The target is a bacterial sensory transduction regulator from Phascolarctobacterium.

Target sequence, possibly a single domain: MMNKKAEVYQKFLEENKINWSDVFEVPKADEVPEESFMHPVVFRSAIGIQGQNLPTMLVIDDSIYVMLQVRVGAGLVKEANKAAVLEHLNALNENYKVFKYYADEAGNIIIESCIPSTDDQFVPQMIHAVIDVIVDHLNSEYPKLMKAVWAE

Starting nanobody, numbered sequentially like the target: QVQLQESGGGLVQAGGSLTLSCAVSGLTFSTYSMGWFRQAPGKEREFVAAISRGSLFTYYTDSVKGRFTISRDNAKNTVFLQMNSLKPEDTAVYYCAATERKTSLYLHKEELYDYWGQGTQVTVSS

Modelled complex:
Amino acid sequence: MMNKKAEVYQKFLEENKINWSDVFEVPKADEVPEESFMHPVVFRSAIGIQGQNLPTMLVIDDSIYVMLQVRVGAGLVKEANKAAVLEHLNALNENYKVFKYYADEAGNIIIESCIPSTDDQFVPQMIHAVIDVIVDHLNSEYPKLMKAVWAE
Amino acid sequence: QVQLQESGGGLVQAGGSLTLSCAVSGLTFSTYSMGWFRQAPGKEREFVAAISRGSLFTYYTDSVKGRFTISRDNAKNTVFLQMNSLKPEDTAVYYCAATERKTSLYLHKEELYDYWGQGTQVTVSS
């Protein structure tokens, strides 16, 4: 069963002729009670920057949290560069409003944005406004971040 | 100066395939969204397909979805339209267009586009 916001979003995409690369409903895991299942729908594509494809994922479920994630790079943060990279990510977080960077335990660099939305106040256009800001940001800041990652 | 140059048009039998190319110069190609439009004789120009900057989203008019594929190669400053299963109704002059708007929305709308090519003729015989 698709959640209400995902139904609205898919209709919006159809009406505006917009296509993600992939869309699927996440099935309930056996250990999750039916009353706790949030009916997540995942939309996937990639942002092409400097010859790289950065996996991009949007998750819409029954919660008020519409979650957008971009994997900027996999396994990029290592012991040798960790201090410099984290300092660079912190500076980016200070200067940009609608998303955050973090490094996970596997050393991946992630951009994440949460768009709070109740079913009654869901505005599909806001998802695309946030995505457009992230694409613009990556066009200008991705090369500098990679220099910090690969600094010699 | 900005230039968009289409190529790859021609005469093809119904059911056949063509690949259109549009070479772009005079702008920073990777920051532009690109579109294809077409105009058949006696008709208004209509939207065919678009691809957002960053290639995150594609757009297709209903009559070509599943048959046509838009793609881009930023290293070659080129956008492509692969046209398969061509029909006589696809006969038109095809135009490449570029918009400097930073939005990924509304790329099917002609008024969003700032730069246009001269067009290439595609003729599909029955």

Every structure and binding outcome here is a computed prediction, and none has been measured.

## Variant 1: T58→A

Q: Binder T58, in CDR2, hydrogen-bonds through its backbone to target N19. Does T58→A give better predicted affinity than the parent sequence, meaning the best design so far?

A: No, about equal affinity, so T58 stays. Alanine keeps the same hydrogen bonds, probably because they need only the main chain.

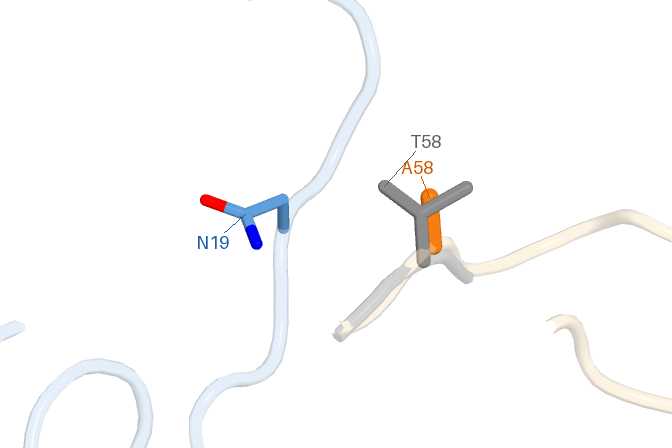
T58→A beside target N19, with the old side chain gray, the new one orange and target residues blue. In every panel, a dashed line is a polar contact in that particular model; the description keeps to bonds found in a majority of the models.

## Variant 2: F57→N, S104→T

Q: Binder F57 rests against target I18, W20, H128 and I131, while S104, in CDR3, hydrogen-bonds to target D132. With F57→N and S104→T, how would the binder fare?

A: Likely worse than the parent sequence. T104 keeps its bonds, but N57 touches only target I18 and the N19 backbone. A polar amide probably suits this largely hydrophobic patch poorly, though neither replacement is tested alone.

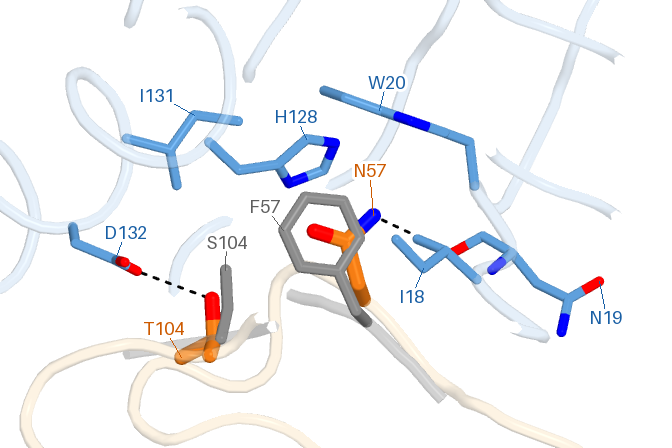
F57→N and S104→T near target I18, W20, H128, I131 and D132.

## Variant 3: F57→V, Y59→N, Y106→V

Q: Next to binder F57, Y59 lies against target K17 and I18, while Y106 grazes target N16 and Q125. Do F57→V, Y59→N and Y106→V weaken the predicted interaction?

A: Yes, greatly. No reliable binding arrangement emerges, so new contacts cannot be read. Shrinking both CDR2 rings may leave target I18 poorly covered.

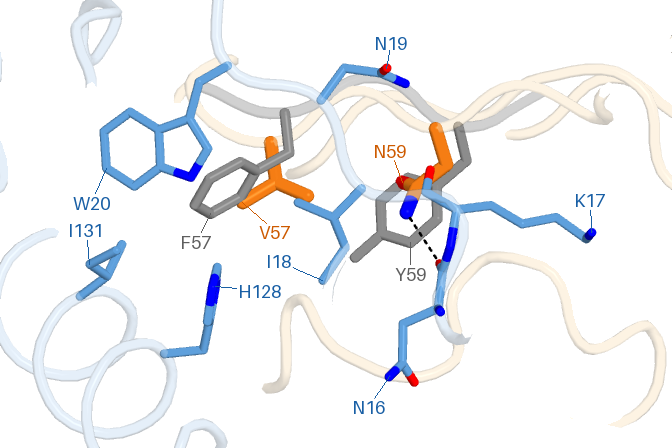
Y59→N and F57→V near target K17, I18, W20 and I131.

## Variant 4: F57→Q, L105→F

Q: Binder F57 covers the patch around target W20, and L105 nestles against target F12, Q125 and H128. Is predicted binding diminished with F57→Q and L105→F?

A: Yes, sharply, and the model cannot place the binder with confidence. Added polarity at 57, added bulk at 105, or both could be responsible.

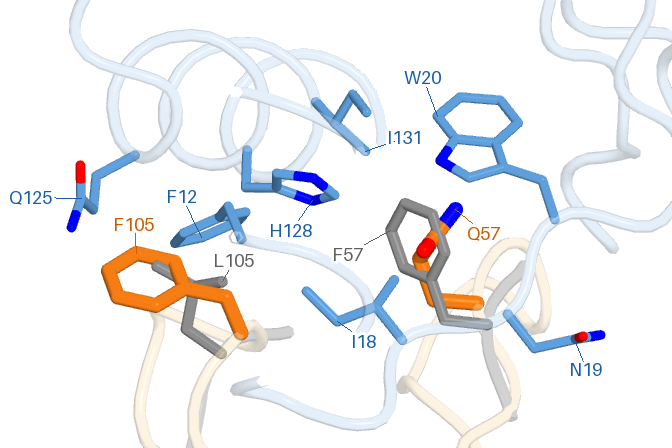
F57→Q and L105→F near target F12, I18, W20, Q125 and H128.

## Variant 5: T103→I

Q: Binder T103 only brushes target D132. Does T103→I give better predicted affinity than the parent sequence?

A: Yes, better affinity, and this variant becomes the parent sequence. I103 itself still makes little contact, but neighboring S104 gains a hydrogen bond to target H128. The benefit may be indirect, through the way CDR3 sits.

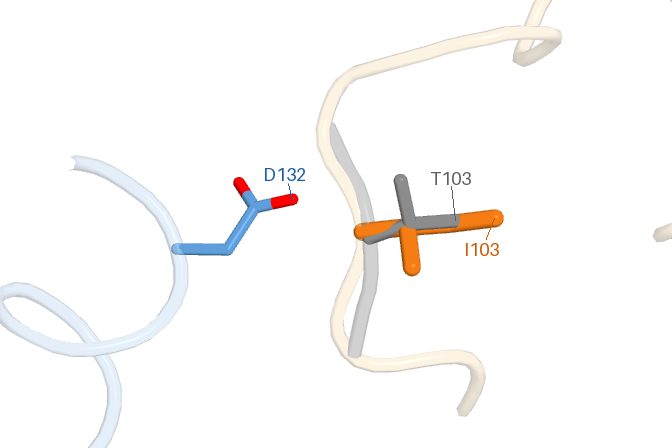
T103→I beside target D132.

## Variant 6: Y59→W, I103→V, S104→L

Q: Binder Y59 contacts target K17 and I18, I103 skims target D132, and S104 bonds to target H128 and D132. How would a binder carrying Y59→W, I103→V and S104→L fare?

A: Likely far worse than the parent sequence, with no trustworthy complex to inspect. Leucine cannot make serine's side-chain hydrogen bonds, which is one plausible cause.

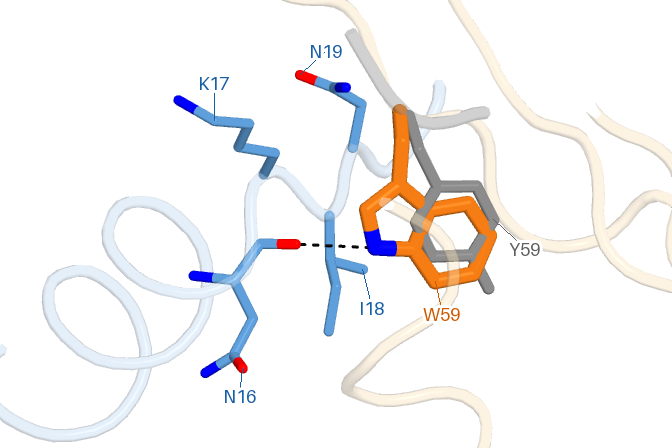
Y59→W near target N16, K17, I18 and N19.

## Variant 7: S55→N, S104→T, L105→Y

Q: Binder S55 grazes target S45 and A46, S104 bonds to target H128 and D132, and L105 meets target F12, Q125 and H128. Do S55→N, S104→T and L105→Y weaken the modelled interaction?

A: Yes, greatly. N55 stays peripheral, Y105 keeps leucine's partners, and T104 loses the bond to target H128. The bulkier pair may fit awkwardly against the target helix, but the contacts hardly explain so large a drop.

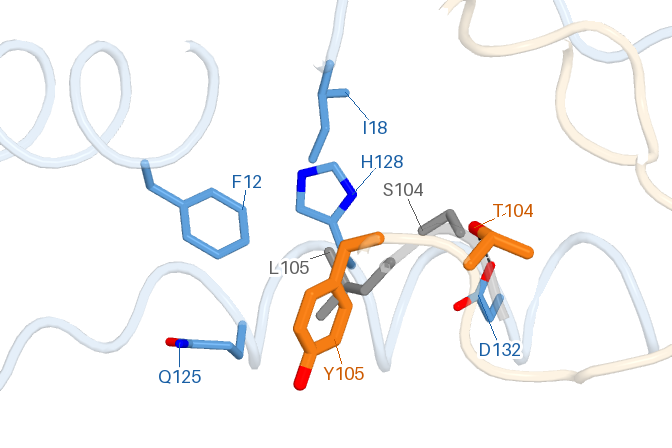
L105→Y and S104→T near target F12, Q125, H128 and D132.

## Variant 8: F57→L, K102→N

Q: Binder F57 spans target I18, W20, H128 and I131, and K102 forms a salt bridge with target D136. Is predicted binding diminished with F57→L and K102→N?

A: Yes, diminished. L57 keeps only target I18 and W20. N102 hydrogen-bonds to target D132 and D136, while binder S104 loses its bond to target H128. Giving up a positive charge beside these acidic residues may be the cost, though the replacements are not separated.

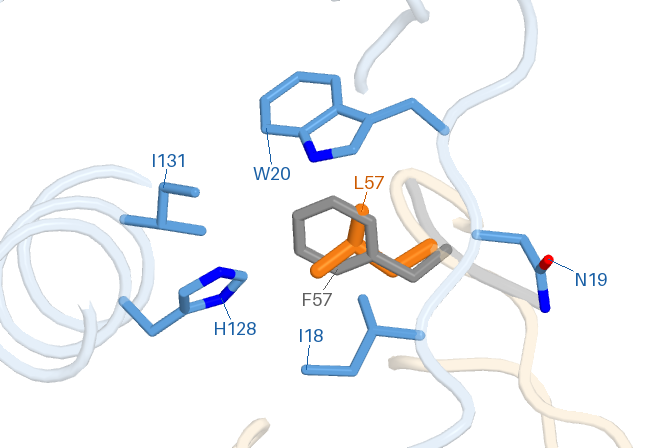
F57→L near target I18, W20, H128 and I131.

## Variant 9: L56→F, L105→F

Q: Binder L56 sits on target strand residues S45, A46, I47 and T56, and L105 on target F12, Q125 and H128. Do L56→F and L105→F give better predicted affinity?

A: No, much poorer affinity. F56 additionally reaches target W20 and I131, and F105 keeps the same partners. However, binder S104 loses its bond to target H128 and its backbone bond to D132, suggesting that the rings disturb the fit.

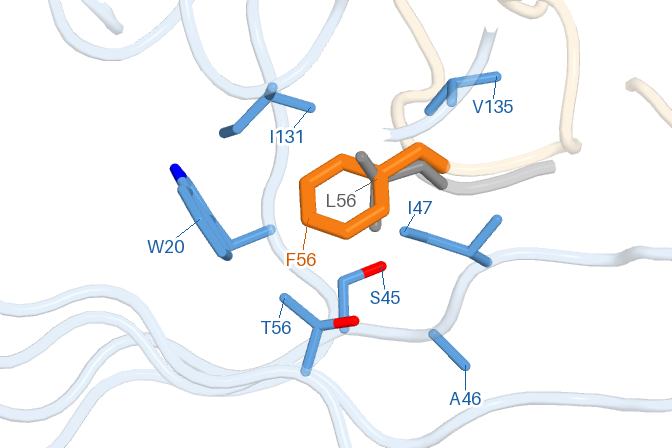
L56→F near target W20, S45, I47, T56 and I131.

## Variant 10: L56→F, I103→V, Y106→I

Q: Binder L56 lies on the target strands, while I103 and Y106 lightly touch target D132 and N16, respectively. How would L56→F, I103→V and Y106→I fare together?

A: Likely far worse than the parent sequence. F56 again reaches target W20 and I131, V103 stays marginal, I106 has no lasting contact, and binder S104 loses its bond to target H128. Both variants with F56 fare badly, hinting that the ring is too large here.

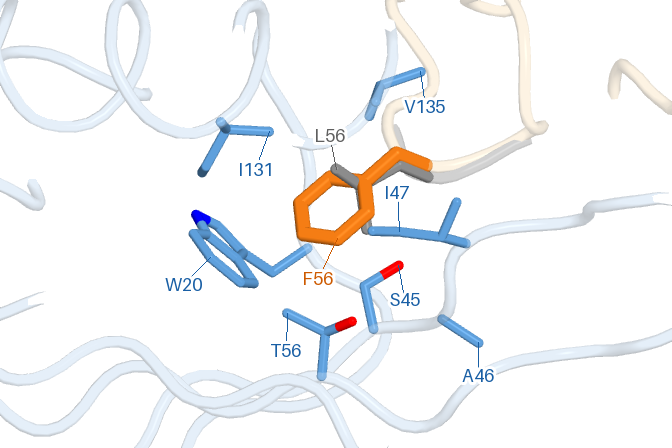
L56→F against target S45, A46, I47 and T56.

## Variant 11: T31→R, G54→S, F57→L

Q: Binder T31, in CDR1, has no regular target contact, G54 pairs backbones with target G48, and F57 covers target I18, W20, H128 and I131. Do T31→R, G54→S and F57→L weaken the predicted interaction?

A: No, the interaction tightens, and all three enter the parent sequence. S54 keeps the backbone bond and adds contact with target I47 and V135, which may help. R31 stays off the target, and L57 holds target I18 and W20. Binder L56 gains target W20 and I131, and Y60 pairs backbones with target K17, although S104 loses its H128 bond. Since L57 also appears in the weaker variant 8, it seems tolerated but cannot take the credit.

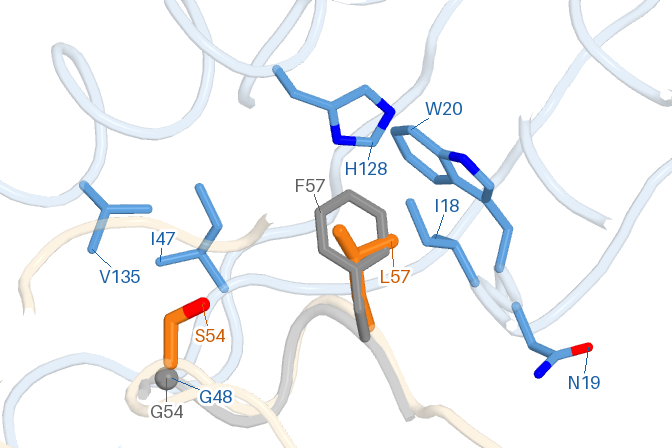
F57→L and G54→S near target I18, W20, I47, G48 and V135.

## Variant 12: Y59→F, L105→G

Q: Binder Y59 rests on target K17 and I18, and L105 on target F12, Q125 and H128. Is predicted binding diminished with Y59→F and L105→G?

A: Yes, severely. F59 keeps tyrosine's partners, but G105 only skims target N16 and I18. Binder S104 also loses a bond to target D132, and D62 its salt bridge with target K17. Removing leucine probably leaves a hydrophobic hollow unfilled.

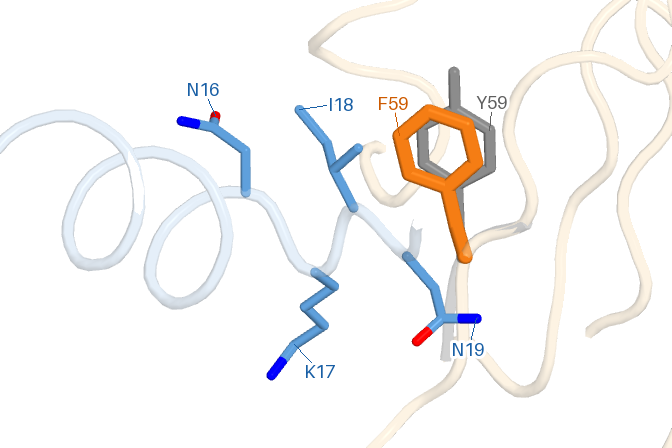
Y59→F near target N16, K17, I18 and N19.

## Variant 13: S54→Y, L57→F, Y59→R

Q: Binder S54 touches target I47, G48 and V135, L57 touches target I18 and W20, and Y59 target K17 and I18. Do S54→Y, L57→F and Y59→R give better predicted affinity?

A: No, far poorer affinity, and the binder's placement is uncertain. Earlier parent sequences accommodate F57, so suspicion falls on crowding at 54 or on a positive charge beside target K17.

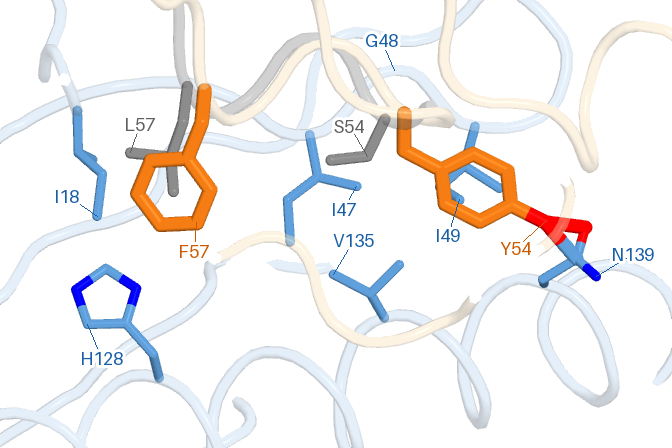
S54→Y and L57→F near target I18, I47, G48 and V135.

## Variant 14: L105→I

Q: Binder L105 contacts target F12, Q125 and H128. Were the binder to carry L105→I, how would it fare?

A: Likely on par with the parent sequence, which keeps L105. Isoleucine retains target F12 and H128 and trades Q125 for I18. An aliphatic side chain of this size appears sufficient, whichever way it branches.

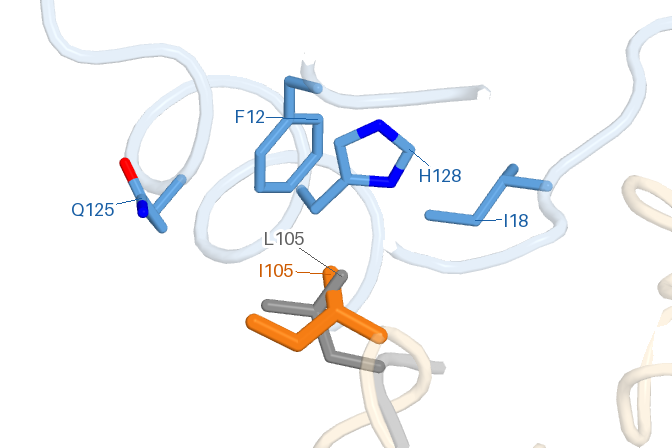
L105→I near target F12, I18, Q125 and H128.

## Variant 15: S55→T

Q: Binder S55 makes only glancing contact with target S45 and A46. Does S55→T weaken the predicted interaction?

A: Yes, it weakens the interaction. T55 also brushes target G48, but binder S54 loses contact with target I47. The extra methyl group may shift this stretch of CDR2, so even a lightly engaged position can matter.

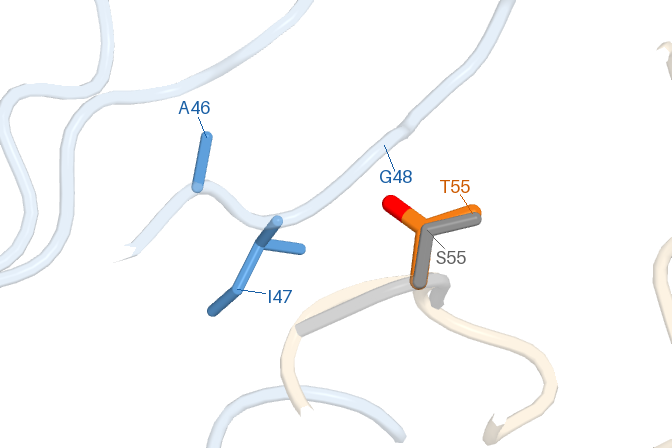
S55→T beside target A46, I47 and G48.

## Variant 16: R53→Y, Y106→G

Q: Binder R53 leans on target V135 and forms a salt bridge with target D136, while Y106 now has no persistent target contact. Is predicted binding diminished with R53→Y and Y106→G?

A: No, it is enhanced, and both join the parent sequence. Y53 keeps target V135 without the salt bridge, and G106 stays off the target. Binder T58 and Y60 gain contacts with target N19, and S104 regains its bond to target H128, while S54 loses target I47 and V135 and L56 loses W20. The loops may settle more favorably, but either replacement could be responsible.

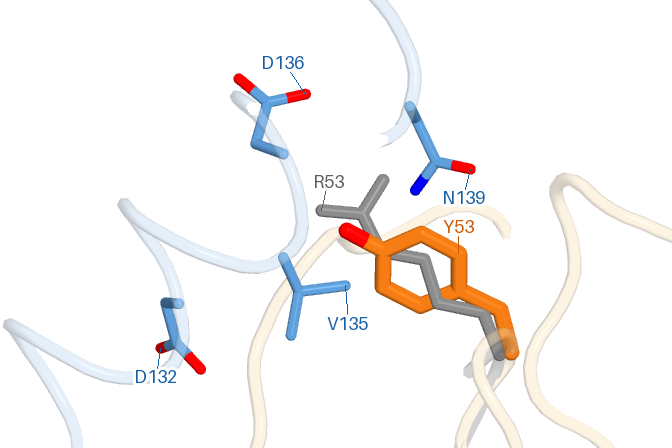
R53→Y near target D132, V135, D136 and N139.

## Variant 17: Y53→W, Y59→F, S104→G

Q: Binder Y53 touches target V135, Y59 touches target K17 and I18, and S104 bonds to target H128 and D132. Do Y53→W, Y59→F and S104→G give better predicted affinity?

A: No, much poorer affinity. W53 adds target D136 and F59 keeps its partners, but G104 makes none of serine's bonds, a likely cause. As in the other F59 variant, binder D62 loses its salt bridge with target K17, so the tyrosine hydroxyl may matter too.

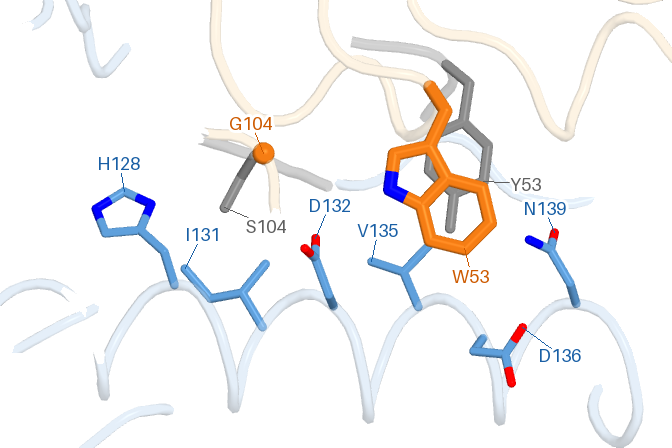
Y53→W and S104→G near target H128, D132, V135 and D136.

## Variant 18: S55→W, K102→Q, H108→W

Q: Binder S55 grazes target S45 and A46, K102 pairs with target D136, and H108 lies against target N16 and K17, bonding to the N16 backbone. How would S55→W, K102→Q and H108→W fare?

A: Likely far worse than the parent sequence. W55 reaches target I47, but Q102 loses the salt bridge and W108 the hydrogen bond. The bridge from binder D62 to target K17 also disappears. The added bulk probably cannot make up for these polar losses.

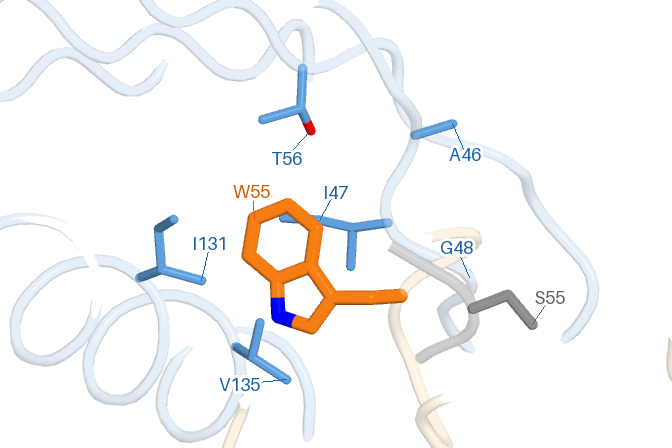
S55→W near target A46, I47, G48 and V135.

## What the predictions favor

The best design is variant 16, which carries T31→R, R53→Y, G54→S, F57→L, T103→I and Y106→G and is predicted to bind far better than the starting nanobody.

Its sequence: QVQLQESGGGLVQAGGSLTLSCAVSGLTFSRYSMGWFRQAPGKEREFVAAISYSSLLTYYTDSVKGRFTISRDNAKNTVFLQMNSLKPEDTAVYYCAATERKISLGLHKEELYDYWGQGTQVTVSS

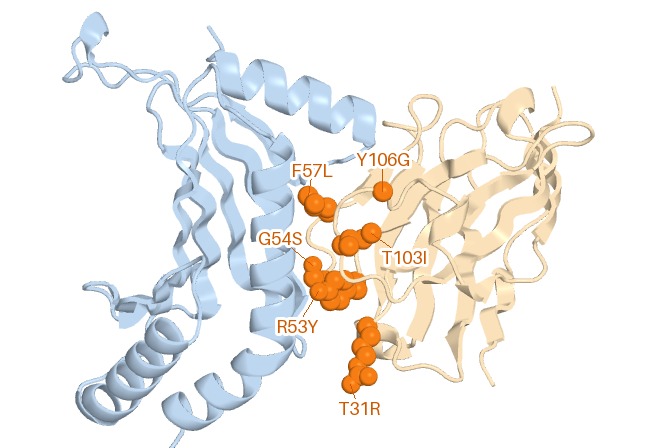
The final complex, with the target pale blue, the binder pale orange and the changed side chains as orange spheres.

In CDR2, the predictions favor small residues at binder 54 and 55, leucine at 56 on the target strands, and leucine or phenylalanine at 57 against target I18 and W20. Binder Y53 covers target V135, and Y59 covers target K17 and I18. Backbone bonds from binder 54, 56, 58 and 60 hold target G48, S45, N19 and K17, respectively, while binder D62 offsets the charge of K17.

In CDR3, they favor lysine at 102 for target D136, serine at 104 for target H128 and D132, leucine or isoleucine at 105 against target F12, and histidine at 108 beside target N16. Isoleucine at 103 helps, apparently indirectly.

They disfavor larger residues at binder 55, rings at 56 or 105, polar residues at 57, glycine at 105, and replacing Y59, K102 or S104. Most of these warnings come from combined replacements, so they apply less firmly to any single position.